# Fitting a helical minibinder to a DUF2018 protein

A histidine, able both to pack against side chains and to hydrogen-bond with them, stands beside a nonpolar strip on the target, a DUF2018 domain-containing protein from Sulfurospirillum. Facing it is a three-helix minibinder of 66 residues. All structures and binding effects here are inferred by computation, not observed.

Target sequence: MKDLFLNPYAIISGSMRLGDDMLHMDEDDFLVGTPQSKFFDVMFHANRTIVEDALLNCVERHVAMESILEELASKYDIDLEQEIMNFKYEKQDEMHHRKMDFFISTVGDVLTKNE

Starting binder: MSRRDEELLLRFLELFFAVIEEDFPDFDPEEFLEELEEALRPYSSSFRKLLEVILRFWRRFRRRRR

Predicted complex (target, then binder):
Amino acid sequence: MKDLFLNPYAIISGSMRLGDDMLHMDEDDFLVGTPQSKFFDVMFHANRTIVEDALLNCVERHVAMESILEELASKYDIDLEQEIMNFKYEKQDEMHHRKMDFFISTVGDVLTKNE
Amino acid sequence: MSRRDEELLLRFLELFFAVIEEDFPDFDPEEFLEELEEALRPYSSSFRKLLEVILRFWRRFRRRRR
Repeated sequence: MKDLFLNPYAIISGSMRLGDDMLHMDEDDFLVGTPQSKFFDVMFHANRTIVEDALLNCVERHVAMESILEELASKYDIDLEQEIMNFKYEKQDEMHHRKMDFFISTVGDVLTKNE
Repeated sequence: MSRRDEELLLRFLELFFAVIEEDFPDFDPEEFLEELEEALRPYSSSFRKLLEVILRFWRRFRRRRR
């Protein structure tokens, strides 16, 4: 994907007849940054109300999941905070893959509602 | 398709390829680009059609990981 002939920006910009500002991005700028930085780039440029609603939904889902897990952890005498910390440090590959899926899925949902 | 919609789509494509480069470095983009170009051929390309191509390919990648 770093080859000039495999640059999706050039193909898409030509096919969509995008404005000249899009054609000034070079291949190195397109590939600079992390998935996290690109996720925020989309979220900061999408419709603000839709992004706010997505964040609030994430907050509500977090609160619900945490409440359920706290109840289960208490029932089985599990230290939930320790288990969360263990997962983050011991299953970093799974953390990464779940974060990437969250980034793509969340942006997809926001943009689907952008109309 | 509006200029704002085009900018959002390009930024989503940046995210998509950044993730693909990290997680699927052997990805051959030819099939994806062909489907994207096909979605662009209608008289008025729709933002939703192009978005659906990206999301369809992501769902394929997610299944392969399982």

Each round makes swaps in the template, the best design so far. Target residues are identified as such; all others belong to the binder.

## The face of helix 1

Problem 1. L10 lies against target I12 and L18, and L13 against target I12. Does L10E with L13I leave predicted affinity intact?

Solution. No, predicted affinity drops sharply. The binder shifts, E10 finds no steady partner, and I13 only grazes target I12. A carboxylate probably suits this greasy patch poorly, though either swap could be responsible.

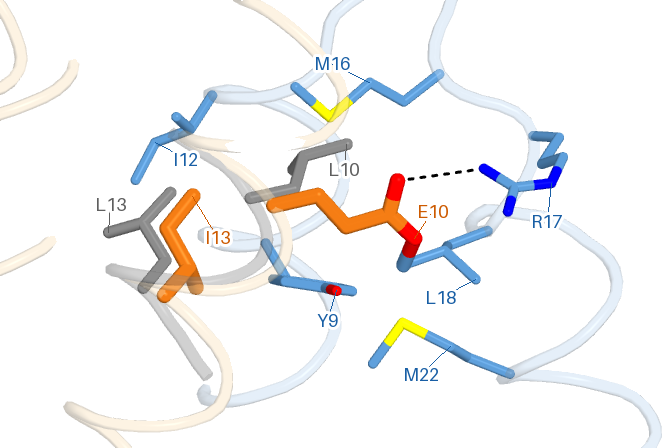
L10E and L13I near target I12 and L18, with old side chains gray, new ones orange and target residues blue. Here and below, any dashes link polar atoms that lie close in one sampled model; the description keeps to bonds found in a majority of the models.

Problem 2. L8 touches target H45, A46 and L111, and L13 touches target I12. R11 and D23 hydrogen-bond to target H45 and H96, respectively. Do L8Y, R11F, L13R and D23E make the modelled association less stable?

Solution. Yes, it is predicted to be far less stable. In a shifted pose, Y8 leaves target H45, F11 cannot hydrogen-bond to it, and R13 moves to target F5 and P8. E23 adds a bond to target H97, apparently too little to compensate.

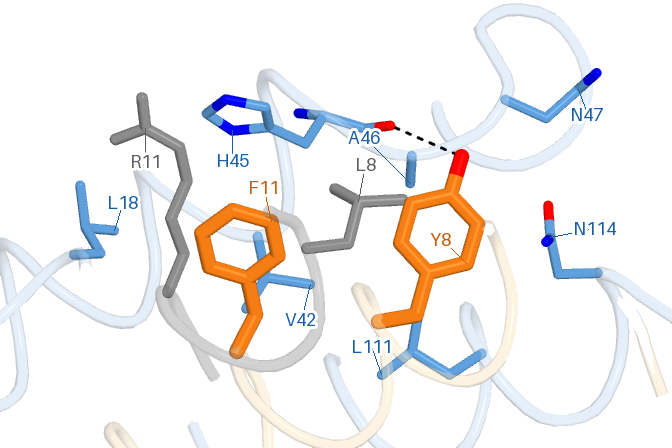
L8Y and R11F beside target H45, A46 and L111.

Problem 3. E6 rests on target M16 and L18, and L10 on target I12 and L18. Would E6R with L10K help or hurt the predicted interaction?

Solution. Hurt, and badly, in the model. R6 forms a salt bridge with target D21, while K10 turns to target M25. The new charge pair seems a poor trade for the lost nonpolar packing.

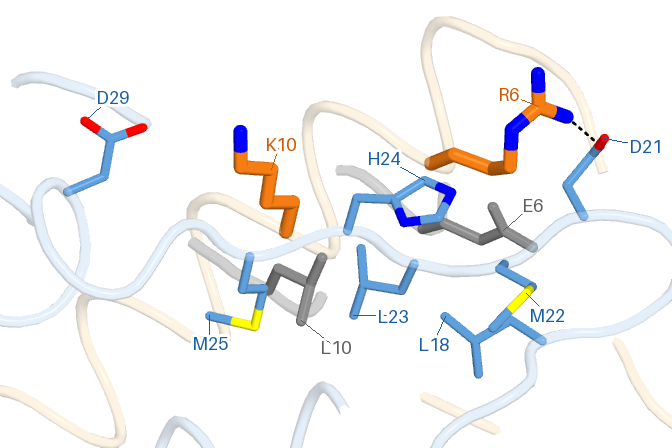
E6R and L10K near target L18, D21 and M25.

Problem 4. R4 hydrogen-bonds to the backbone of target H45 and A46, and R11 to target H45. E21 and F27 have no lasting target contact. Do R4V, R11F, E21Q and F27D improve predicted binding?

Solution. No, predicted binding becomes much worse. V4 loses its hold, F11 lies against target D41, V42 and H45, and Q21 brushes target L31. The missing arginine hydrogen bonds may matter, as may a disturbance of the binder's own loop by D27.

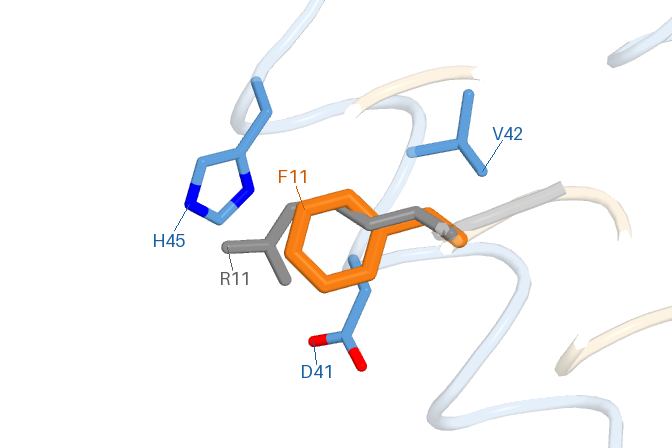
R11F beside target D41, V42 and H45.

Problem 5. L10 touches target I12 and L18, while L15 nestles among target P35, K38, F39, F103, I104 and V107. Is the L10A, L15F variant expected to gain or lose affinity?

Solution. It loses much of its predicted affinity, and the binder cannot be placed reliably. Phenylalanine may overfill the pocket, but there are no dependable contacts to confirm this or to excuse L10A.

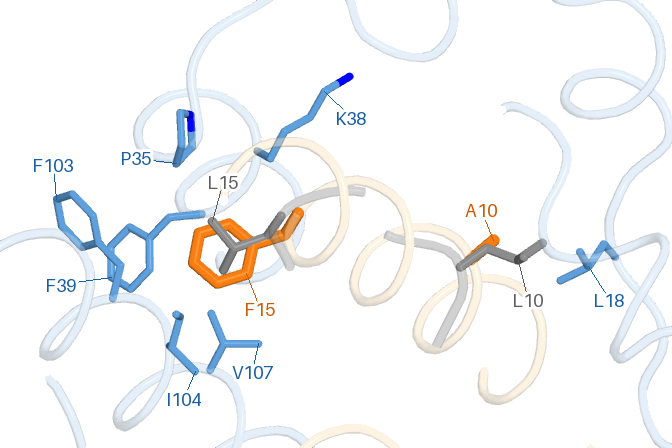
L15F and L10A with target L18, F39, F103 and V107.

Problem 6. R11 hydrogen-bonds to target H45, and V19 sits among target P35, M100 and I104. Does R11L with V19A leave computed affinity intact?

Solution. No, computed affinity drops, and the starting design remains the template. L11 meets target D41, V42 and H45 without a hydrogen bond, while A19 scarcely reaches target P35 and M100. Both the missing bond and the smaller side chain plausibly contribute.

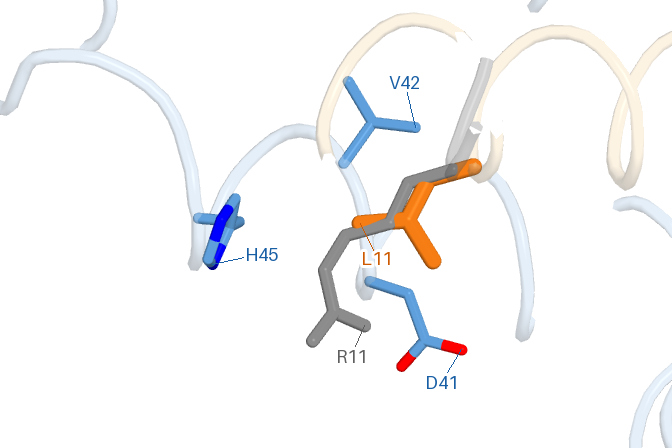
R11L against target D41, V42 and H45.

## Helix 3 and the target's C-terminal helix

Problem 7. F47 leans on target L111, and L51 on target L111 and T112. Does F47Y with L51I make the predicted association less stable?

Solution. No, the modelled association becomes more stable, and this variant becomes the template. Y47 keeps its packing on target L111, hydrogen-bonds to that residue's backbone and reaches target E115. I51 covers target G108 and L111. The tyrosine hydroxyl may add an anchor without sacrificing the ring, although neither swap is tested alone.

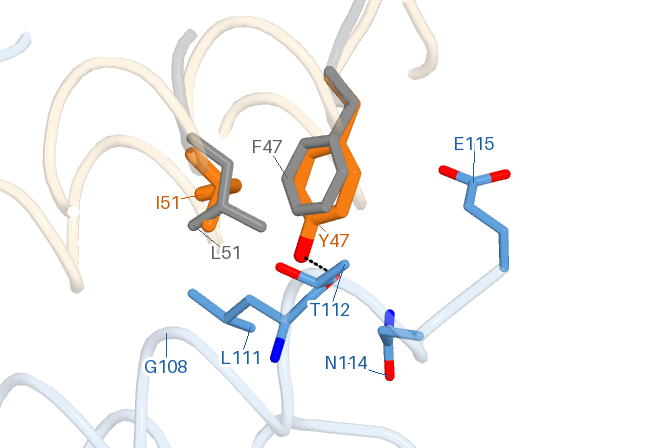
F47Y and L51I beside target G108, L111 and E115.

Problem 8. W58 contacts target I104 and hydrogen-bonds to target D101, with which R62 forms a salt bridge. Would W58Y with R62K help or hurt the modelled interaction?

Solution. Neither, really: predicted binding is similar, and the template stays. Y58 keeps both partners, K62 merely touches target D101, and R65 takes up a salt bridge to it. Similar chemistry seems to do a similar job.

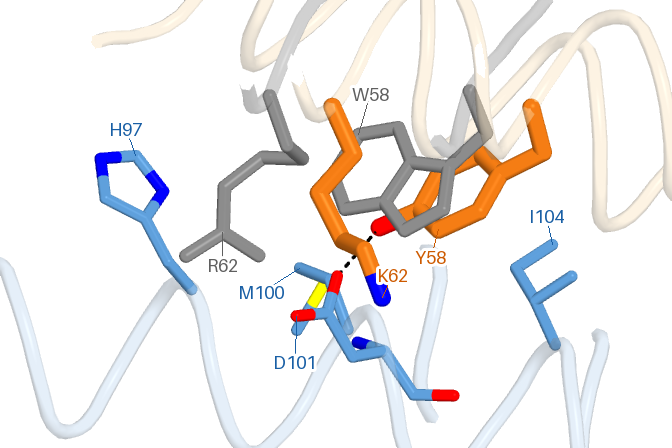
W58Y and R62K near target D101 and I104.

## The nonpolar core and its borders

Problem 9. L13 on helix 1 touches target I12, while loop residue D26 has no regular target partner. Does L13M with D26Q improve computed binding?

Solution. No, computed binding is far worse. M13 still meets target I12 and Q26 remains unengaged, so the contacts do not explain the loss.

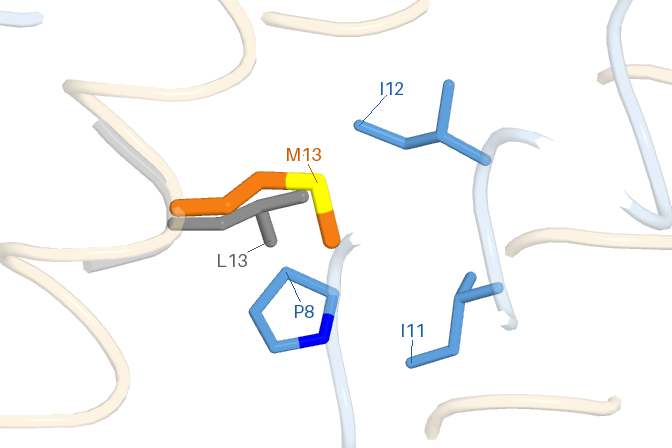
L13M near target P8, I11 and I12.

Problem 10. F12 covers target I104, V107, G108 and L111, and Y47 bonds to the last of these. E22 touches target P35, and L33 on helix 2 touches target I11. Does the F12A, E22P, L33K, Y47E variant gain or lose predicted affinity?

Solution. It loses predicted affinity heavily. K33 retains its contact, but A12 hardly reaches the target, P22 disengages, and E47 sits near the like charge of target E115. A cavity, repulsion and proline's strain on a helix are all plausible causes.

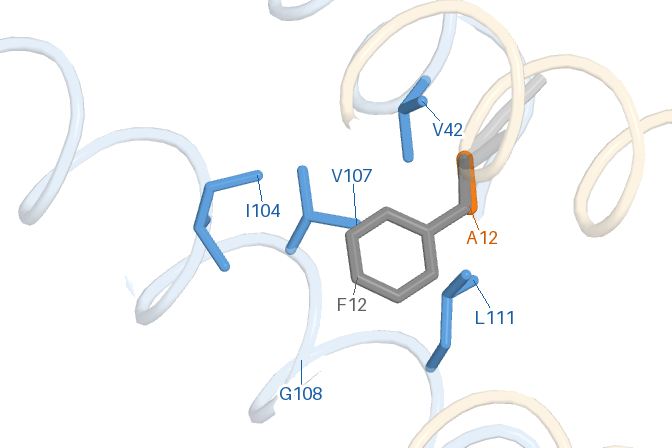
F12A facing target I104, V107, G108 and L111.

Problem 11. L8 meets target H45, A46 and L111, and F17 meets target F30. Does L8Y with F17M leave modelled affinity intact?

Solution. No, modelled affinity falls steeply. Y8 bonds to the backbone of target H45, and M17 touches target P8 and F30. However, R4 loses its bond to that histidine and R11 its packing there, suggesting that the larger ring may displace its neighbors.

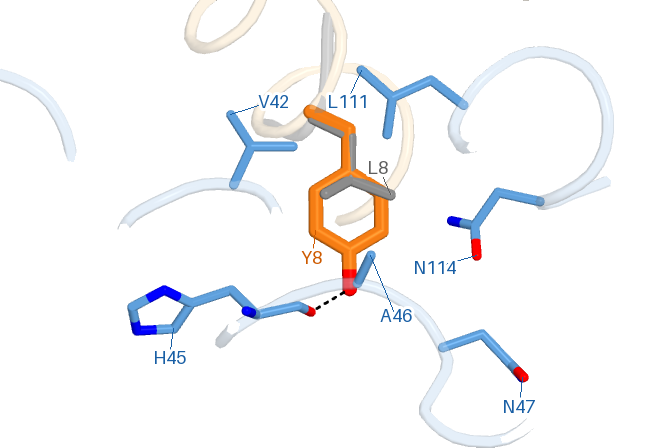
L8Y among target H45, A46, L111 and N114.

Problem 12. D23 hydrogen-bonds to target H96, and L55 on helix 3 lies over target I104 and G108. Does D23Y with L55F make the computed association less stable?

Solution. Yes, far less stable by prediction, with no trustworthy placement of the binder. The added rings might crowd the interface, but that remains conjecture.

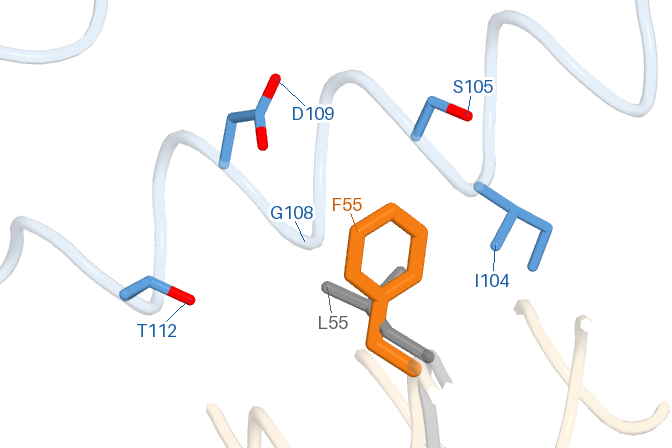
L55F near target I104, S105 and G108.

Problem 13. L10 now rests on target Y9 and I12, while P29 on helix 2 has no steady target partner. Would L10K with P29Y help or hurt the predicted interaction?

Solution. Hurt, according to the model, so the round 7 template stands. K10 turns toward target M22 and M25, and Y29 stays unengaged. As in round 3, lysine abandons target I12, probably because its charged tip favors more exposed surroundings.

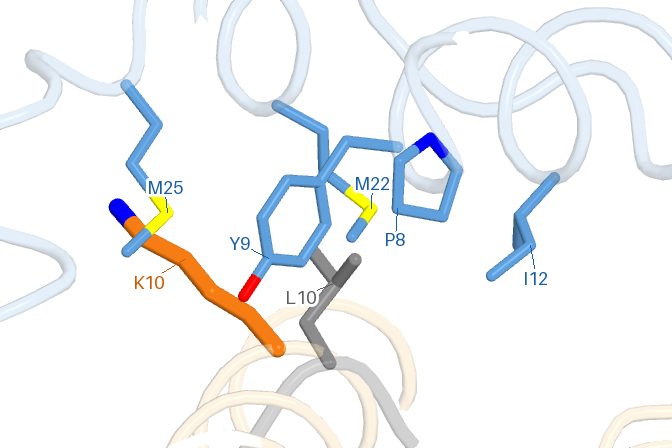
L10K with target Y9, I12, M22 and M25.

## The polar rim

Problem 14. D5 sits near the like charge of target E115, and L9 now lacks a steady contact. E14 and R62 form salt bridges with target K38 and D101, respectively. Do D5Q, L9V, E14D and R62K improve predicted binding?

Solution. Yes, predicted binding improves, and all four swaps enter the template. Q5 skims target N114 and E115, V9 stays clear, and both salt bridges survive. F16 also gains packing on target I104, and A18 on target K38. Reduced repulsion or closer seating could account for the gain.

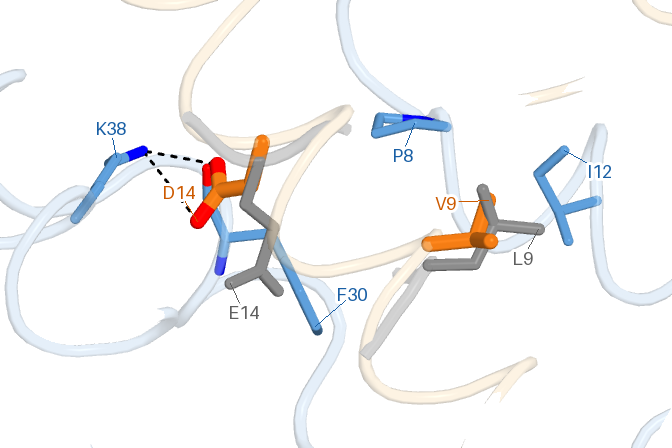
E14D and L9V with target I12, F30 and K38.

Problem 15. Q5 grazes target N114 and E115, while D14 touches target F30 and pairs with target K38. Is the Q5E, D14A variant expected to gain or lose affinity?

Solution. Neither; predicted affinity is about unchanged, and the template is kept. A14 still touches both target residues, so the salt bridge appears dispensable. E5 makes no steady contact, which may explain why a negative charge is tolerated here.

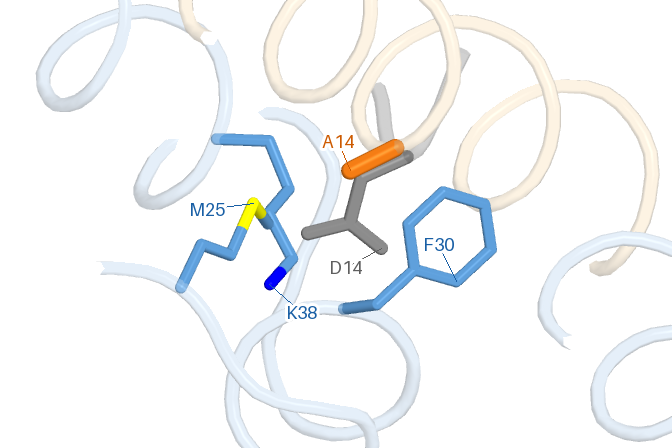
D14A beside target F30 and K38.

Problem 16. R3 forms a salt bridge with target D21, and E6 rests on target L18. Q5 brushes target N114 and E115, and L50 on helix 3 brushes target M16. Do R3Q, Q5L, E6Q and L50N leave predicted affinity intact?

Solution. No, predicted affinity drops greatly, and the binder docks differently. Q3 and Q6 disengage, L5 meets target H45 and A46, and N50 hydrogen-bonds to target S105 and T112. These contacts apparently fail to replace the earlier arrangement.

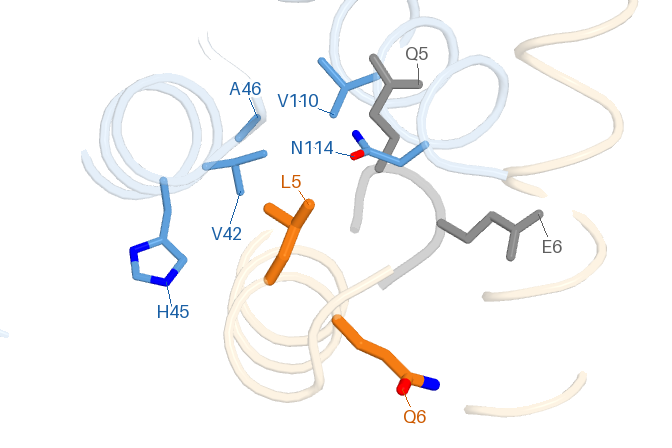
Q5L and E6Q near target H45, A46 and N114, with the old binder overlaid on the new pose.

Problem 17. E38 on helix 2 has no lasting target contact. W58 lies on target M100, D101 and I104, hydrogen-bonding to the aspartate. Does E38R with W58Y make the modelled association less stable?

Solution. No, it is predicted to become more stable, and both swaps join the template. Y58 keeps the hydrogen bond, while R38 has no steady partner. The pose shifts, bringing E22 to target H96 and L33 to target P8. Since W58Y is part of a neutral pair in round 8, E38R may act indirectly, though the templates differ.

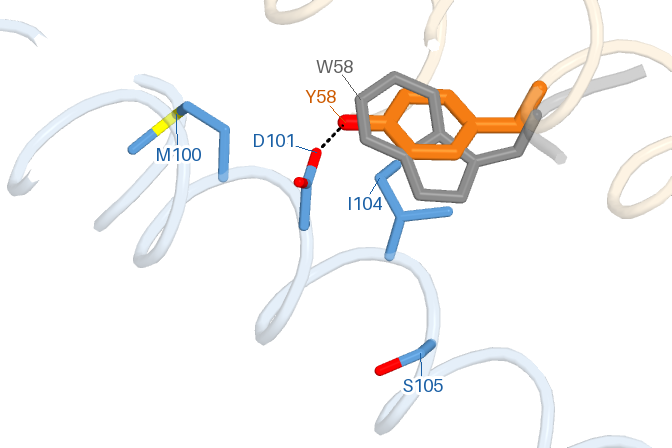
W58Y beside target M100, D101 and I104.

Problem 18. E22 and D23 hydrogen-bond to target H96 and H97, respectively. R65 touches target H97 and pairs with target D101, while L36 is unengaged. Would E22D, D23N, L36M and R65F help or hurt the computed interaction?

Solution. Hurt: computed binding weakens, and the template stays. D22 and N23 preserve the histidine bonds, but neither M36 nor F65 holds the target. As the binder shifts, I51 leaves target G108 and L55 leaves target I104. Losing the salt bridge may loosen helix 3.

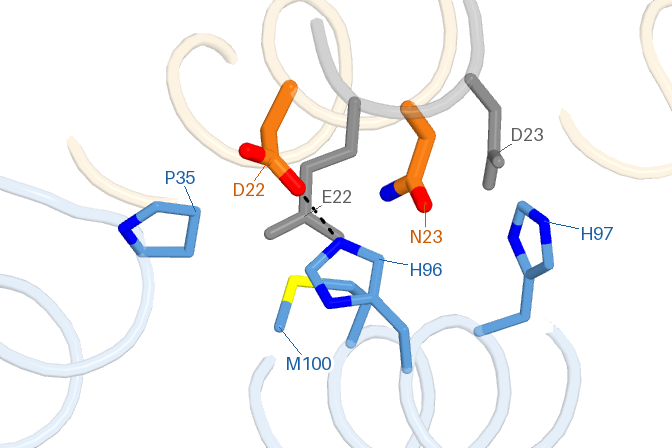
E22D and D23N near target H96 and H97, with the old binder overlaid on the new pose.

## The whole interface

The best design comes from round 17 and carries D5Q, L9V, E14D, E38R, F47Y, L51I, W58Y and R62K. It is predicted to bind far better than the start, with a confidently modelled interface.

Final binder: MSRRQEELVLRFLDLFFAVIEEDFPDFDPEEFLEELERALRPYSSSYRKLIEVILRFYRRFKRRRR

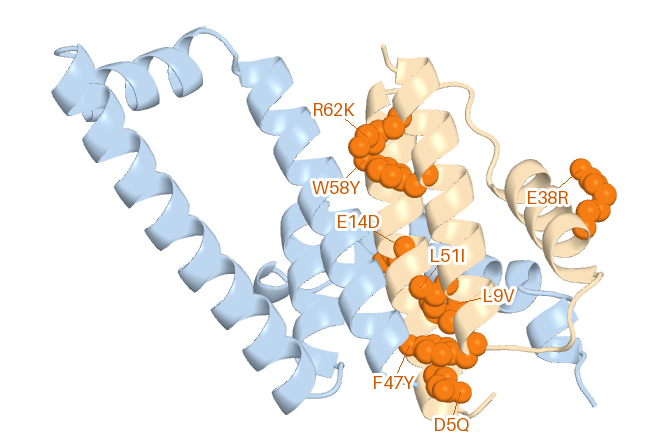
The final complex, with the target pale blue, the binder pale orange and side chains that differ from the start as orange spheres.

The predictions favor a nonpolar stripe on helix 1: leucine at 8 beside target H45, phenylalanine at 12 over target V107 and L111, leucine at 15 in the pocket by target F39 and F103, and valine at 19 near target M100. They also favor retaining L10, L13 and the arginines at 4 and 11, although grouped swaps leave individual contributions uncertain.

On helix 3, they favor aliphatic side chains at 51 and 55 over target G108, flanked by hydrogen-bonding aromatics at 47 and 58. Positive residues at 48, 62 and 65 complement target E115 and D101, while polar residues at 22 and 23 meet target H96 and H97. Position 14 appears more forgiving.

The designs predicted to fare worse suggest what to avoid: shrinking core side chains, adding larger rings at 8, 15 or 55, placing charge at 10 or 13, or pointing an acid from position 47 at target E115.